# Editing a nanobody against ribosomal protein L7ae

A phenylalanine on a helix, with lysines for neighbours, was the landmark of our site on the 50S ribosomal protein L7ae from a Bacillota bacterium. Around it lay more helical surface, loops and a short strand.

Our target: MDKVYSMLGLGIKARSLRPGETACKEAIKKRKCNCVIIAEDASFNTKKKFKNLCDNYDIECLVFGNKYKLGNSIGKGVISSIAVCDYNLGKAIKDLIKYHL

Our starting nanobody: QVQLVESGGGLVQAGGSLRLSCAASRRSFLLETRAWFRQAPGKEREFVAKIELFDGTTTYGDSVKGRFTISRDKGKNTVYLQMDSLKPEDTAVYYCAANVSLNGKLSPEDYAYWGQGTQVTVSS

Here is the predicted structure of the unmutated complex.
Amino acid sequence: MDKVYSMLGLGIKARSLRPGETACKEAIKKRKCNCVIIAEDASFNTKKKFKNLCDNYDIECLVFGNKYKLGNSIGKGVISSIAVCDYNLGKAIKDLIKYHL
Amino acid sequence: QVQLVESGGGLVQAGGSLRLSCAASRRSFLLETRAWFRQAPGKEREFVAKIELFDGTTTYGDSVKGRFTISRDKGKNTVYLQMDSLKPEDTAVYYCAANVSLNGKLSPEDYAYWGQGTQVTVSS
Repeated sequence: MDKVYSMLGLGIKARSLRPGETACKEAIKKRKCNCVIIAEDASFNTKKKFKNLCDNYDIECLVFGNKYKLGNSIGKGVISSIAVCDYNLGKAIKDLIKYHL
Repeated sequence: QVQLVESGGGLVQAGGSLRLSCAASRRSFLLETRAWFRQAPGKEREFVAKIELFDGTTTYGDSVKGRFTISRDKGKNTVYLQMDSLKPEDTAVYYCAANVSLNGKLSPEDYAYWGQGTQVTVSS
């Protein structure tokens, strides 16, 4: 059981996540997010868009999971991107992703 | 666990060339940023070059720009550092590093995976 998906479930309940492309872009531009998670199976264009946007706002853009698992973890359908808008949650998720490969 | 293994270091005369390789122990598409750092004795670890595997974007440290080239082997999850016009100042242990980010950073603290290092020595 991946702790990352469990923490995403806690984050959505705490209203600390912005799921979906539109909400993610808004959170990045308003500098309200700590990091962005992009599904491994997101399209090339989606990954390119978020890589460039995150670079412009000095936000880390991480690859993890897949669209189905990301969506399921937060009680949604297929989701390709999630902005994590809490510092402590974002740090914890980044550490888990970096050390579980 | 994913491990990074450097190779290709050695002794070379000033003006010469070396090519370093860094292979991941298994294919891992999550390690989207690969970088080279170097550390000379008594100095802090210095950024040398990075490549973002997703789109091939490269970045170089000022001290190596124009002389070093980072590249990748698309099929083998291996990155290379071609080092040309080597100077004695390039003498250091060279480290391969990797991170799960699409947009890599320039600080060693941002990298989770490191190789053991390979020695490059440039003599006058």

All the structures and binding effects here were a model's informed guesses, and none was measured. I have numbered each chain sequentially, without an antibody scheme. A script chose the edits and applied them to the best design so far, which I will call the template.

## 1. Binder positions 110 and 112

We began in CDR3 with p.Asp110Ala and p.Ala112Thr, a design predicted to bind about as tightly as the template. Binder Asp110 had only grazed target Lys98, and alanine made no lasting contact. Thr112 rested against that lysine just as alanine had. Little changed, and the template stayed.

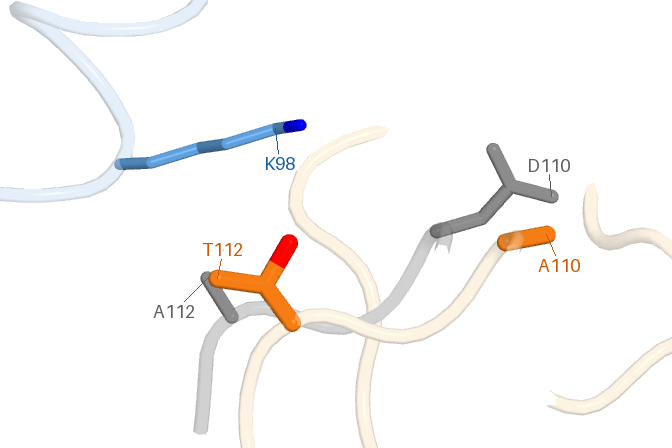
Edits p.Ala112Thr and p.Asp110Ala beside target Lys98, with old side chains gray, new ones orange and the target's residue blue. Only one of the repeated predictions is pictured each time, with dashes for its possible hydrogen bonds; the text follows the consensus of the predictions, so the two can differ.

## 2. Binder positions 54 and 99

The design with p.Phe54Lys and p.Asn99Ile showed far poorer predicted binding and was dropped. Binder Phe54, in CDR2, had lain against target Phe44, Lys47 and Lys48, while binder Asn99 hydrogen-bonded to target Glu60. No reliable pose emerged. A lysine among lysines plausibly met repulsion, although losing the hydrogen bond could also have mattered.

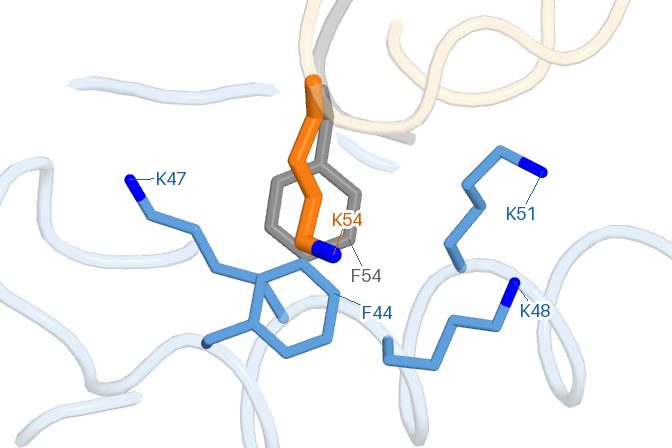
Edit p.Phe54Lys, laid onto the earlier pose, with target Phe44, Lys47, Lys48 and Lys51.

## 3. Binder positions 102 and 113

With p.Leu102Lys and p.Tyr113Ala built in, the target was expected to find a far looser partner, so neither was kept. Binder Leu102 had paired backbones with target Cys61 and nestled among target Lys47, Lys51 and Val63. Binder Tyr113 had held target Lys98 and Leu101. The new design could not be placed confidently, perhaps because a positive charge suited the leucine's niche badly.

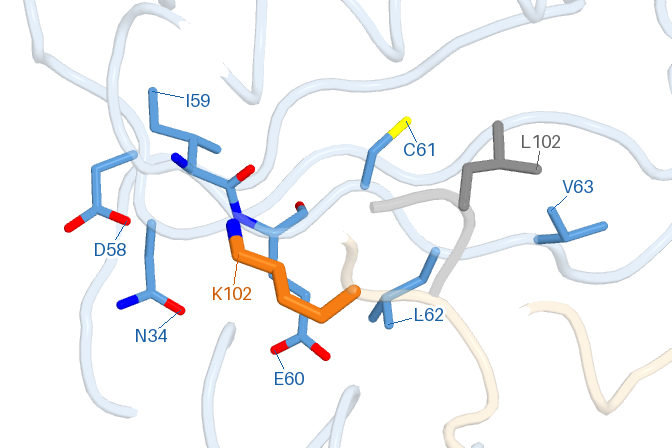
Edit p.Leu102Lys, laid onto the earlier pose, near target Glu60, Cys61 and Val63.

## 4. Binder positions 54 and 102

Together, p.Phe54Leu and p.Leu102Ser were predicted to bind far less tightly than the template, which remained. No dependable pose survived. Both edits removed hydrophobic surface, one beside target Phe44 and the other beside target Val63, and I could not apportion the loss.

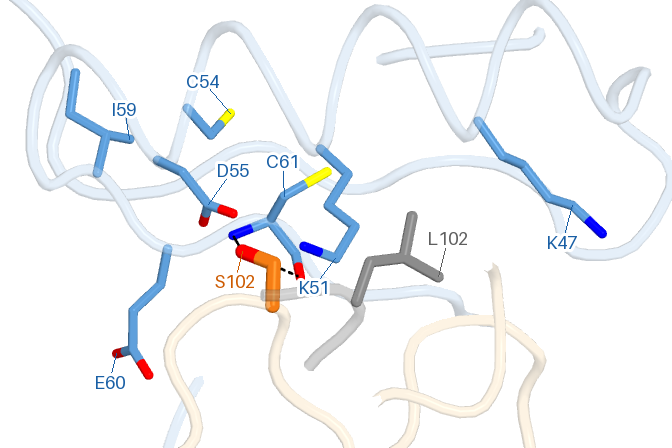
Edit p.Leu102Ser with target Lys47, Lys51 and Cys61.

## 5. Binder positions 52 and 54

The CDR2 pair p.Glu52Gly and p.Phe54Met showed essentially unchanged computed binding and was not adopted. Glycine gave up a salt bridge to target Lys51, suggesting that the bridge was dispensable. Methionine covered target Phe44, Lys47 and Lys48 as phenylalanine had, so a flexible hydrophobic chain apparently could stand in for the ring.

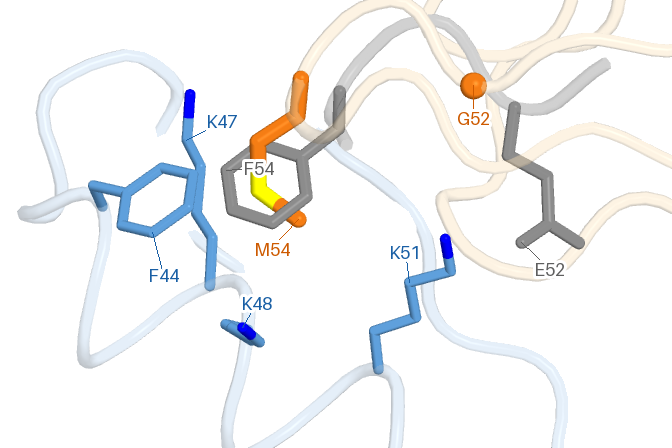
Edits p.Phe54Met and p.Glu52Gly with target Phe44, Lys47, Lys48 and Lys51.

## 6. Binder positions 55 and 103

Engineering in p.Asp55Gln and p.Asn103Tyr gave the target a far looser predicted partner, which was discarded. Binder Asp55 had formed salt bridges with target Lys48 and Lys51. Binder Asn103 had hydrogen-bonded to the target's own Asp55 and to its backbone at Ile59 and Cys61. The pose became uncertain, and I suspected that a bulky ring could not reproduce the small amide's bonds, though the lost charge was another candidate.

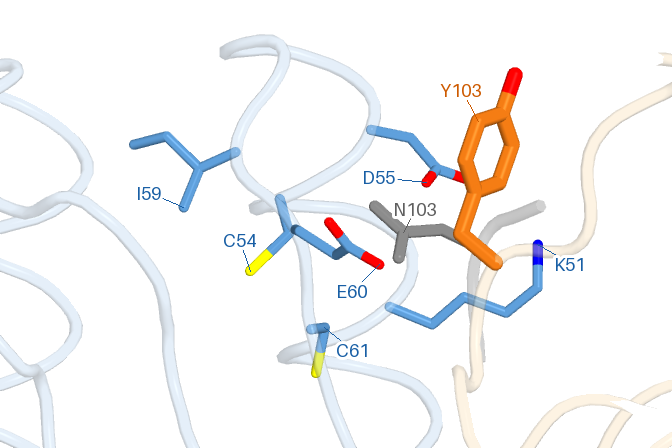
Edit p.Asn103Tyr with target Asp55, Ile59 and Cys61.

## 7. Binder positions 100 and 112

The design carrying p.Val100Leu and p.Ala112Asp was predicted to bind more tightly than the template, and replaced it. Binder Leu100 kept valine's contacts with target Ile97 and Leu101 and also reached Lys98, although a backbone hydrogen bond to target Val63 disappeared. Binder Asp112 added a salt bridge to that same lysine. Fuller packing, complementary charge or both could have explained the gain.

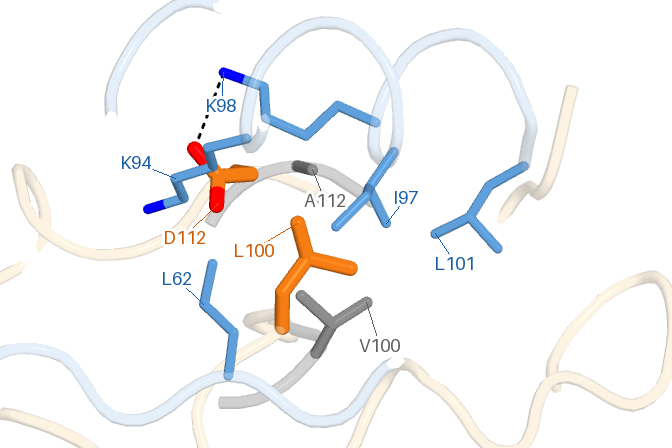
Edits p.Val100Leu and p.Ala112Asp with target Lys94, Ile97, Lys98 and Leu101.

## 8. Binder positions 57 and 112

Next, p.Thr57Asn with p.Asp112Arg showed poorer modelled binding and was set aside. Binder Thr57 had hydrogen-bonded to target Lys51, which asparagine hardly reached. Binder Arg112 still leaned on target Lys98, but the salt bridge was gone, and bringing like charges together probably carried a cost.

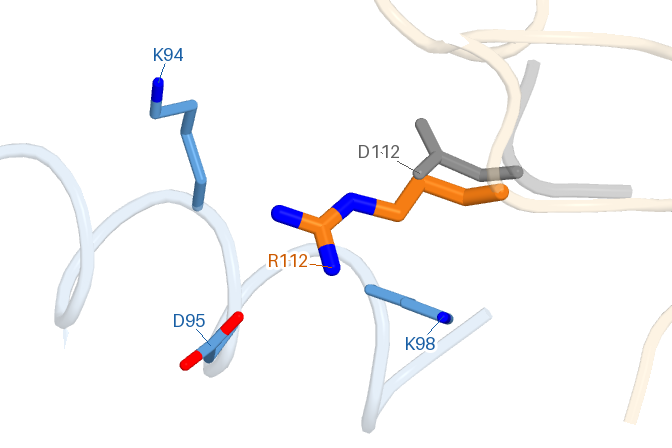
Edit p.Asp112Arg with target Lys94, Asp95 and Lys98.

## 9. Binder positions 57 and 100

Given p.Thr57Val and p.Leu100Asp, the target was expected to find a much looser partner, and the template held. There was no trustworthy pose to inspect. Valine lacked the hydroxyl for bonding to target Lys51, while aspartate brought charge to where leucine had covered target Ile97 and Leu101, presumably a costly place to shed water.

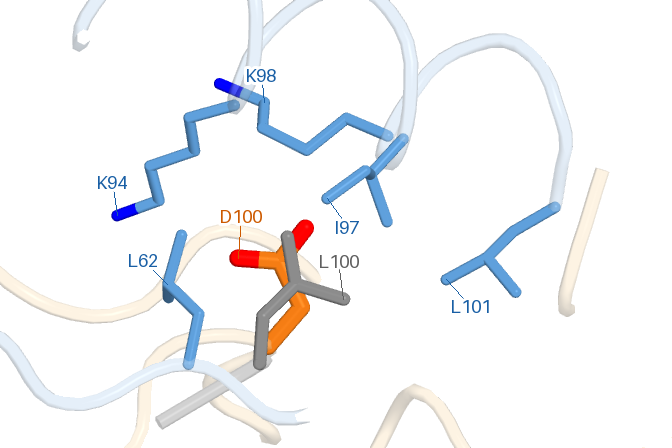
Edit p.Leu100Asp, laid onto the earlier pose, with target Ile97, Lys98 and Leu101.

## 10. Binder positions 29 and 52

With p.Phe29Ser and p.Glu52Leu, the design was computed to bind more tightly, and it became the template. In CDR1, Phe29 had by then no stable contact, whereas serine hydrogen-bonded to target Glu40. Binder Leu52 lay against target Lys51, presumably along its hydrocarbon stem. That lysine lost its salt bridges to binder positions 52 and 55, so it apparently did not need them.

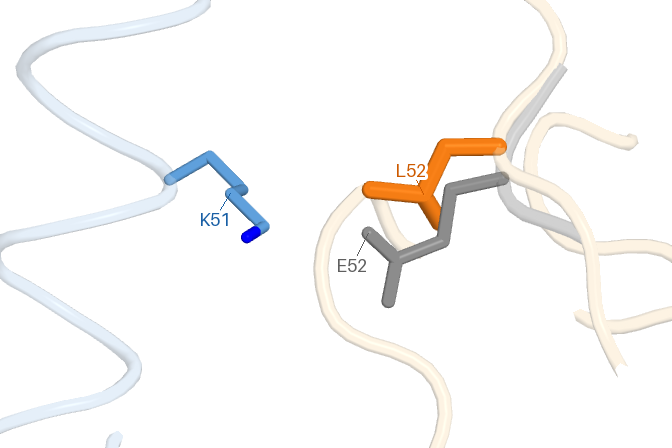
Edit p.Glu52Leu with target Lys51.

## 11. Binder positions 32 and 106

The p.Glu32Ser and p.Leu106Pro design showed about the same predicted binding, leaving the template in place. Binder Glu32 had rested on target Val63, and the shorter serine merely brushed it. Binder position 106 had no consistent contact before or after. Neither side chain seemed to contribute much.

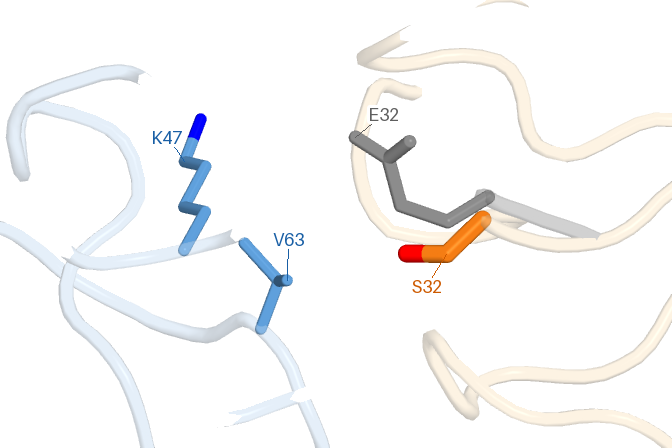
Edit p.Glu32Ser with target Lys47 and Val63.

## 12. Binder positions 102 and 113

Introducing p.Leu102Ile and p.Tyr113Leu offered the target a roughly unchanged partner in the prediction, and the template stayed. Binder Ile102 preserved leucine's contacts, including the backbone bond to target Cys61, as suited a similar hydrophobic side chain. Binder Leu113 lost tyrosine's hold on target Lys98 and Leu101, with little apparent penalty.

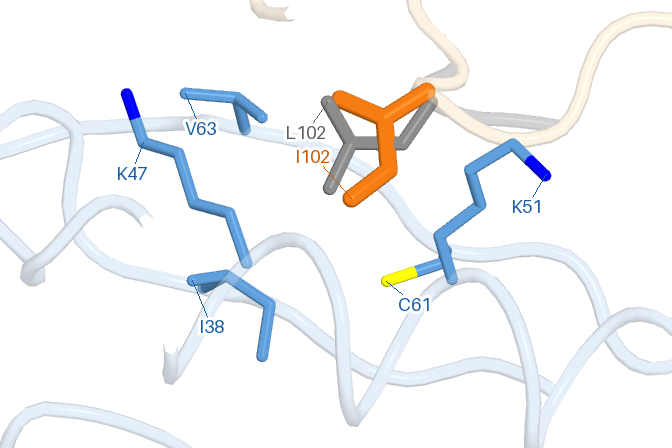
Edit p.Leu102Ile with target Lys47, Lys51, Cys61 and Val63.

## 13. Binder positions 103 and 113

The design combining p.Asn103Tyr and p.Tyr113Asp was modelled as binding far less tightly than the template and was abandoned. It found no convincing pose. Tyrosine at binder position 103 had now accompanied two large losses, which pointed toward asparagine's bonds to the target backbone at Ile59 and Cys61, though neither design isolated that edit.

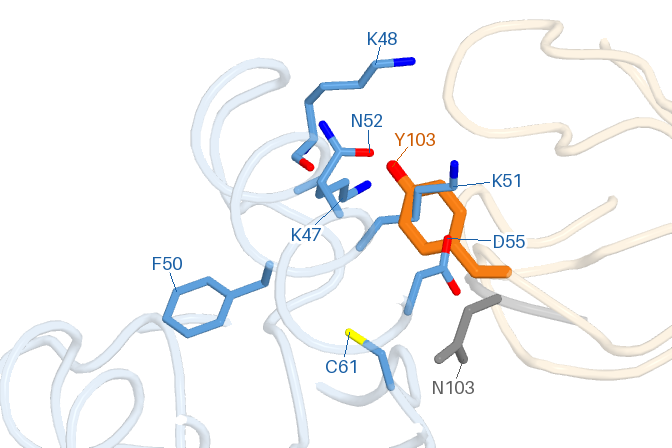
Edit p.Asn103Tyr, laid onto the earlier pose, with target Lys51, Asp55 and Cys61.

## 14. Binder positions 28, 29, 101 and 113

Together, p.Ser28Arg, p.Ser29Gln, p.Ser101Thr and p.Tyr113Phe showed little change in predicted binding and were not retained. Binder Arg28 found no steady partner, and Gln29 lost serine's hydrogen bond to target Glu40. Binder Thr101 settled against target Cys61, while binder Phe113 touched target Lys98 and Leu101 without tyrosine's hydrogen bond. Added packing may have offset the lost bonds.

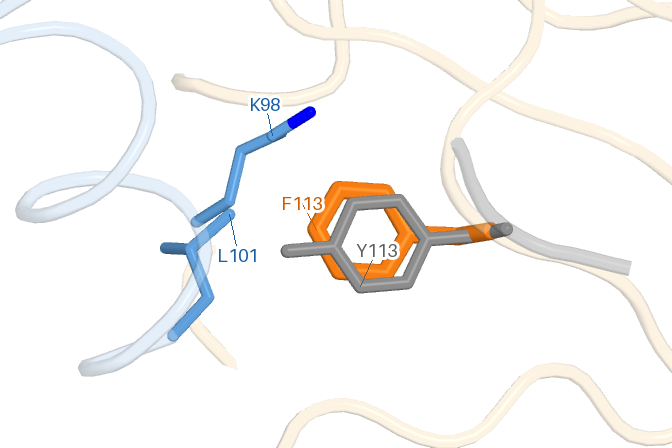
Edit p.Tyr113Phe with target Lys98 and Leu101.

## 15. Binder positions 29, 30, 52 and 102

With p.Ser29Gly, p.Leu30Lys, p.Leu52Asp and p.Leu102Pro installed, the target was predicted to find a far looser partner, and none went forward. The pose was unresolved. Binder Leu30 had contacted target Glu40, Val63, Phe64 and Leu101, a mostly greasy patch unlikely to welcome lysine. Proline, lacking an amide hydrogen, may also have broken the backbone pairing with target Cys61. The other edits could have contributed too.

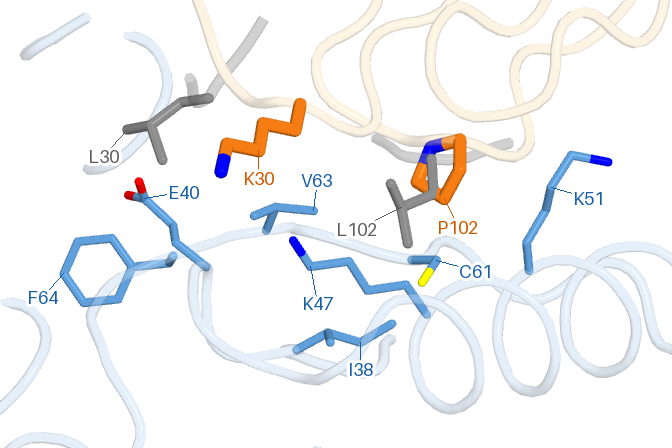
Edits p.Leu102Pro and p.Leu30Lys with target Glu40, Cys61, Val63 and Phe64.

## 16. Binder positions 28, 32, 33 and 53

The design with p.Ser28Thr, p.Glu32Ser, p.Thr33Val and p.Leu53Val was expected to bind more tightly than the template, and took its place. Binder Thr28, with its extra methyl, pressed on target Leu101, which serine had only skimmed. Binder Ser32 scarcely met target Val63, and binder positions 33 and 53 remained without steady contacts. Binder Asn103 exchanged its bond to target Asp55 for one to the target backbone at Cys54. These small shifts explained the gain only partly.

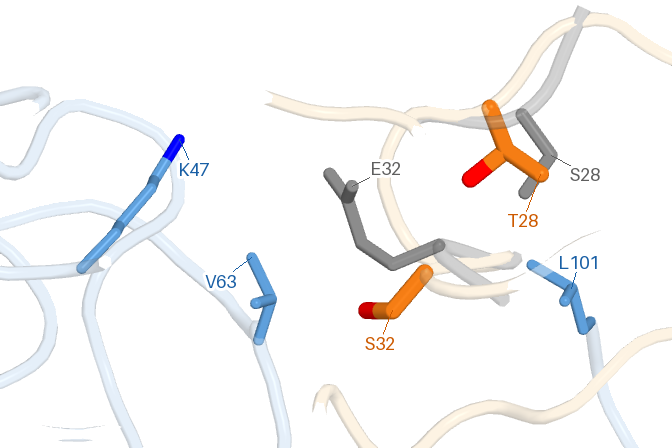
Edits p.Glu32Ser and p.Ser28Thr with target Lys47, Val63 and Leu101.

## What the target wanted

Design 16 was the best overall, with far better predicted binding than the start. It carried p.Ser28Thr, p.Phe29Ser, p.Glu32Ser, p.Thr33Val, p.Glu52Leu, p.Leu53Val, p.Val100Leu and p.Ala112Asp.

Its sequence: QVQLVESGGGLVQAGGSLRLSCAASRRTSLLSVRAWFRQAPGKEREFVAKILVFDGTTTYGDSVKGRFTISRDKGKNTVYLQMDSLKPEDTAVYYCAANLSLNGKLSPEDYDYWGQGTQVTVSS

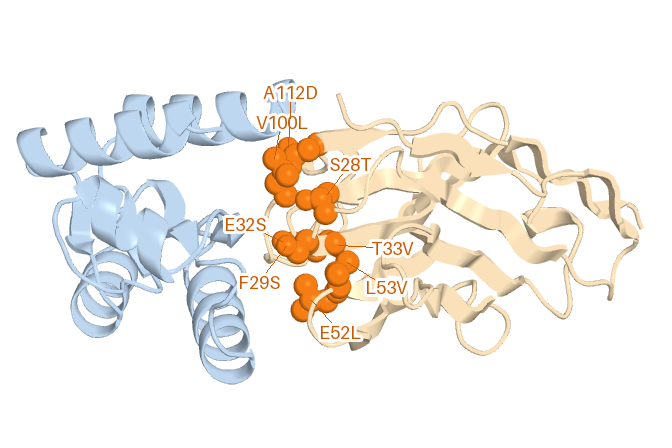
The final complex, with the target pale blue, the binder pale orange and side chains that differ from the start as orange spheres.

Because edits always came in groups, my advice on single positions rested on inference. The predictions favored a CDR3 bonded to the target's strand at Cys61, with leucine or isoleucine at binder position 102 and asparagine at 103. They favored binder Leu100 against target Ile97, and an acidic binder residue 112 near target Lys98 and Lys94, the latter being its final salt-bridge partner.

In CDR2, they favored phenylalanine or methionine at 54 against target Phe44, and accepted leucine at 52 along target Lys51. In CDR1, they favored small hydroxyl-bearing residues at 28 and 29, beside a hydrophobic Leu30. The designs to avoid were those that put charge at binder positions 30, 54, 100 or 102, serine or proline at 102, tyrosine at 103, or arginine at 112.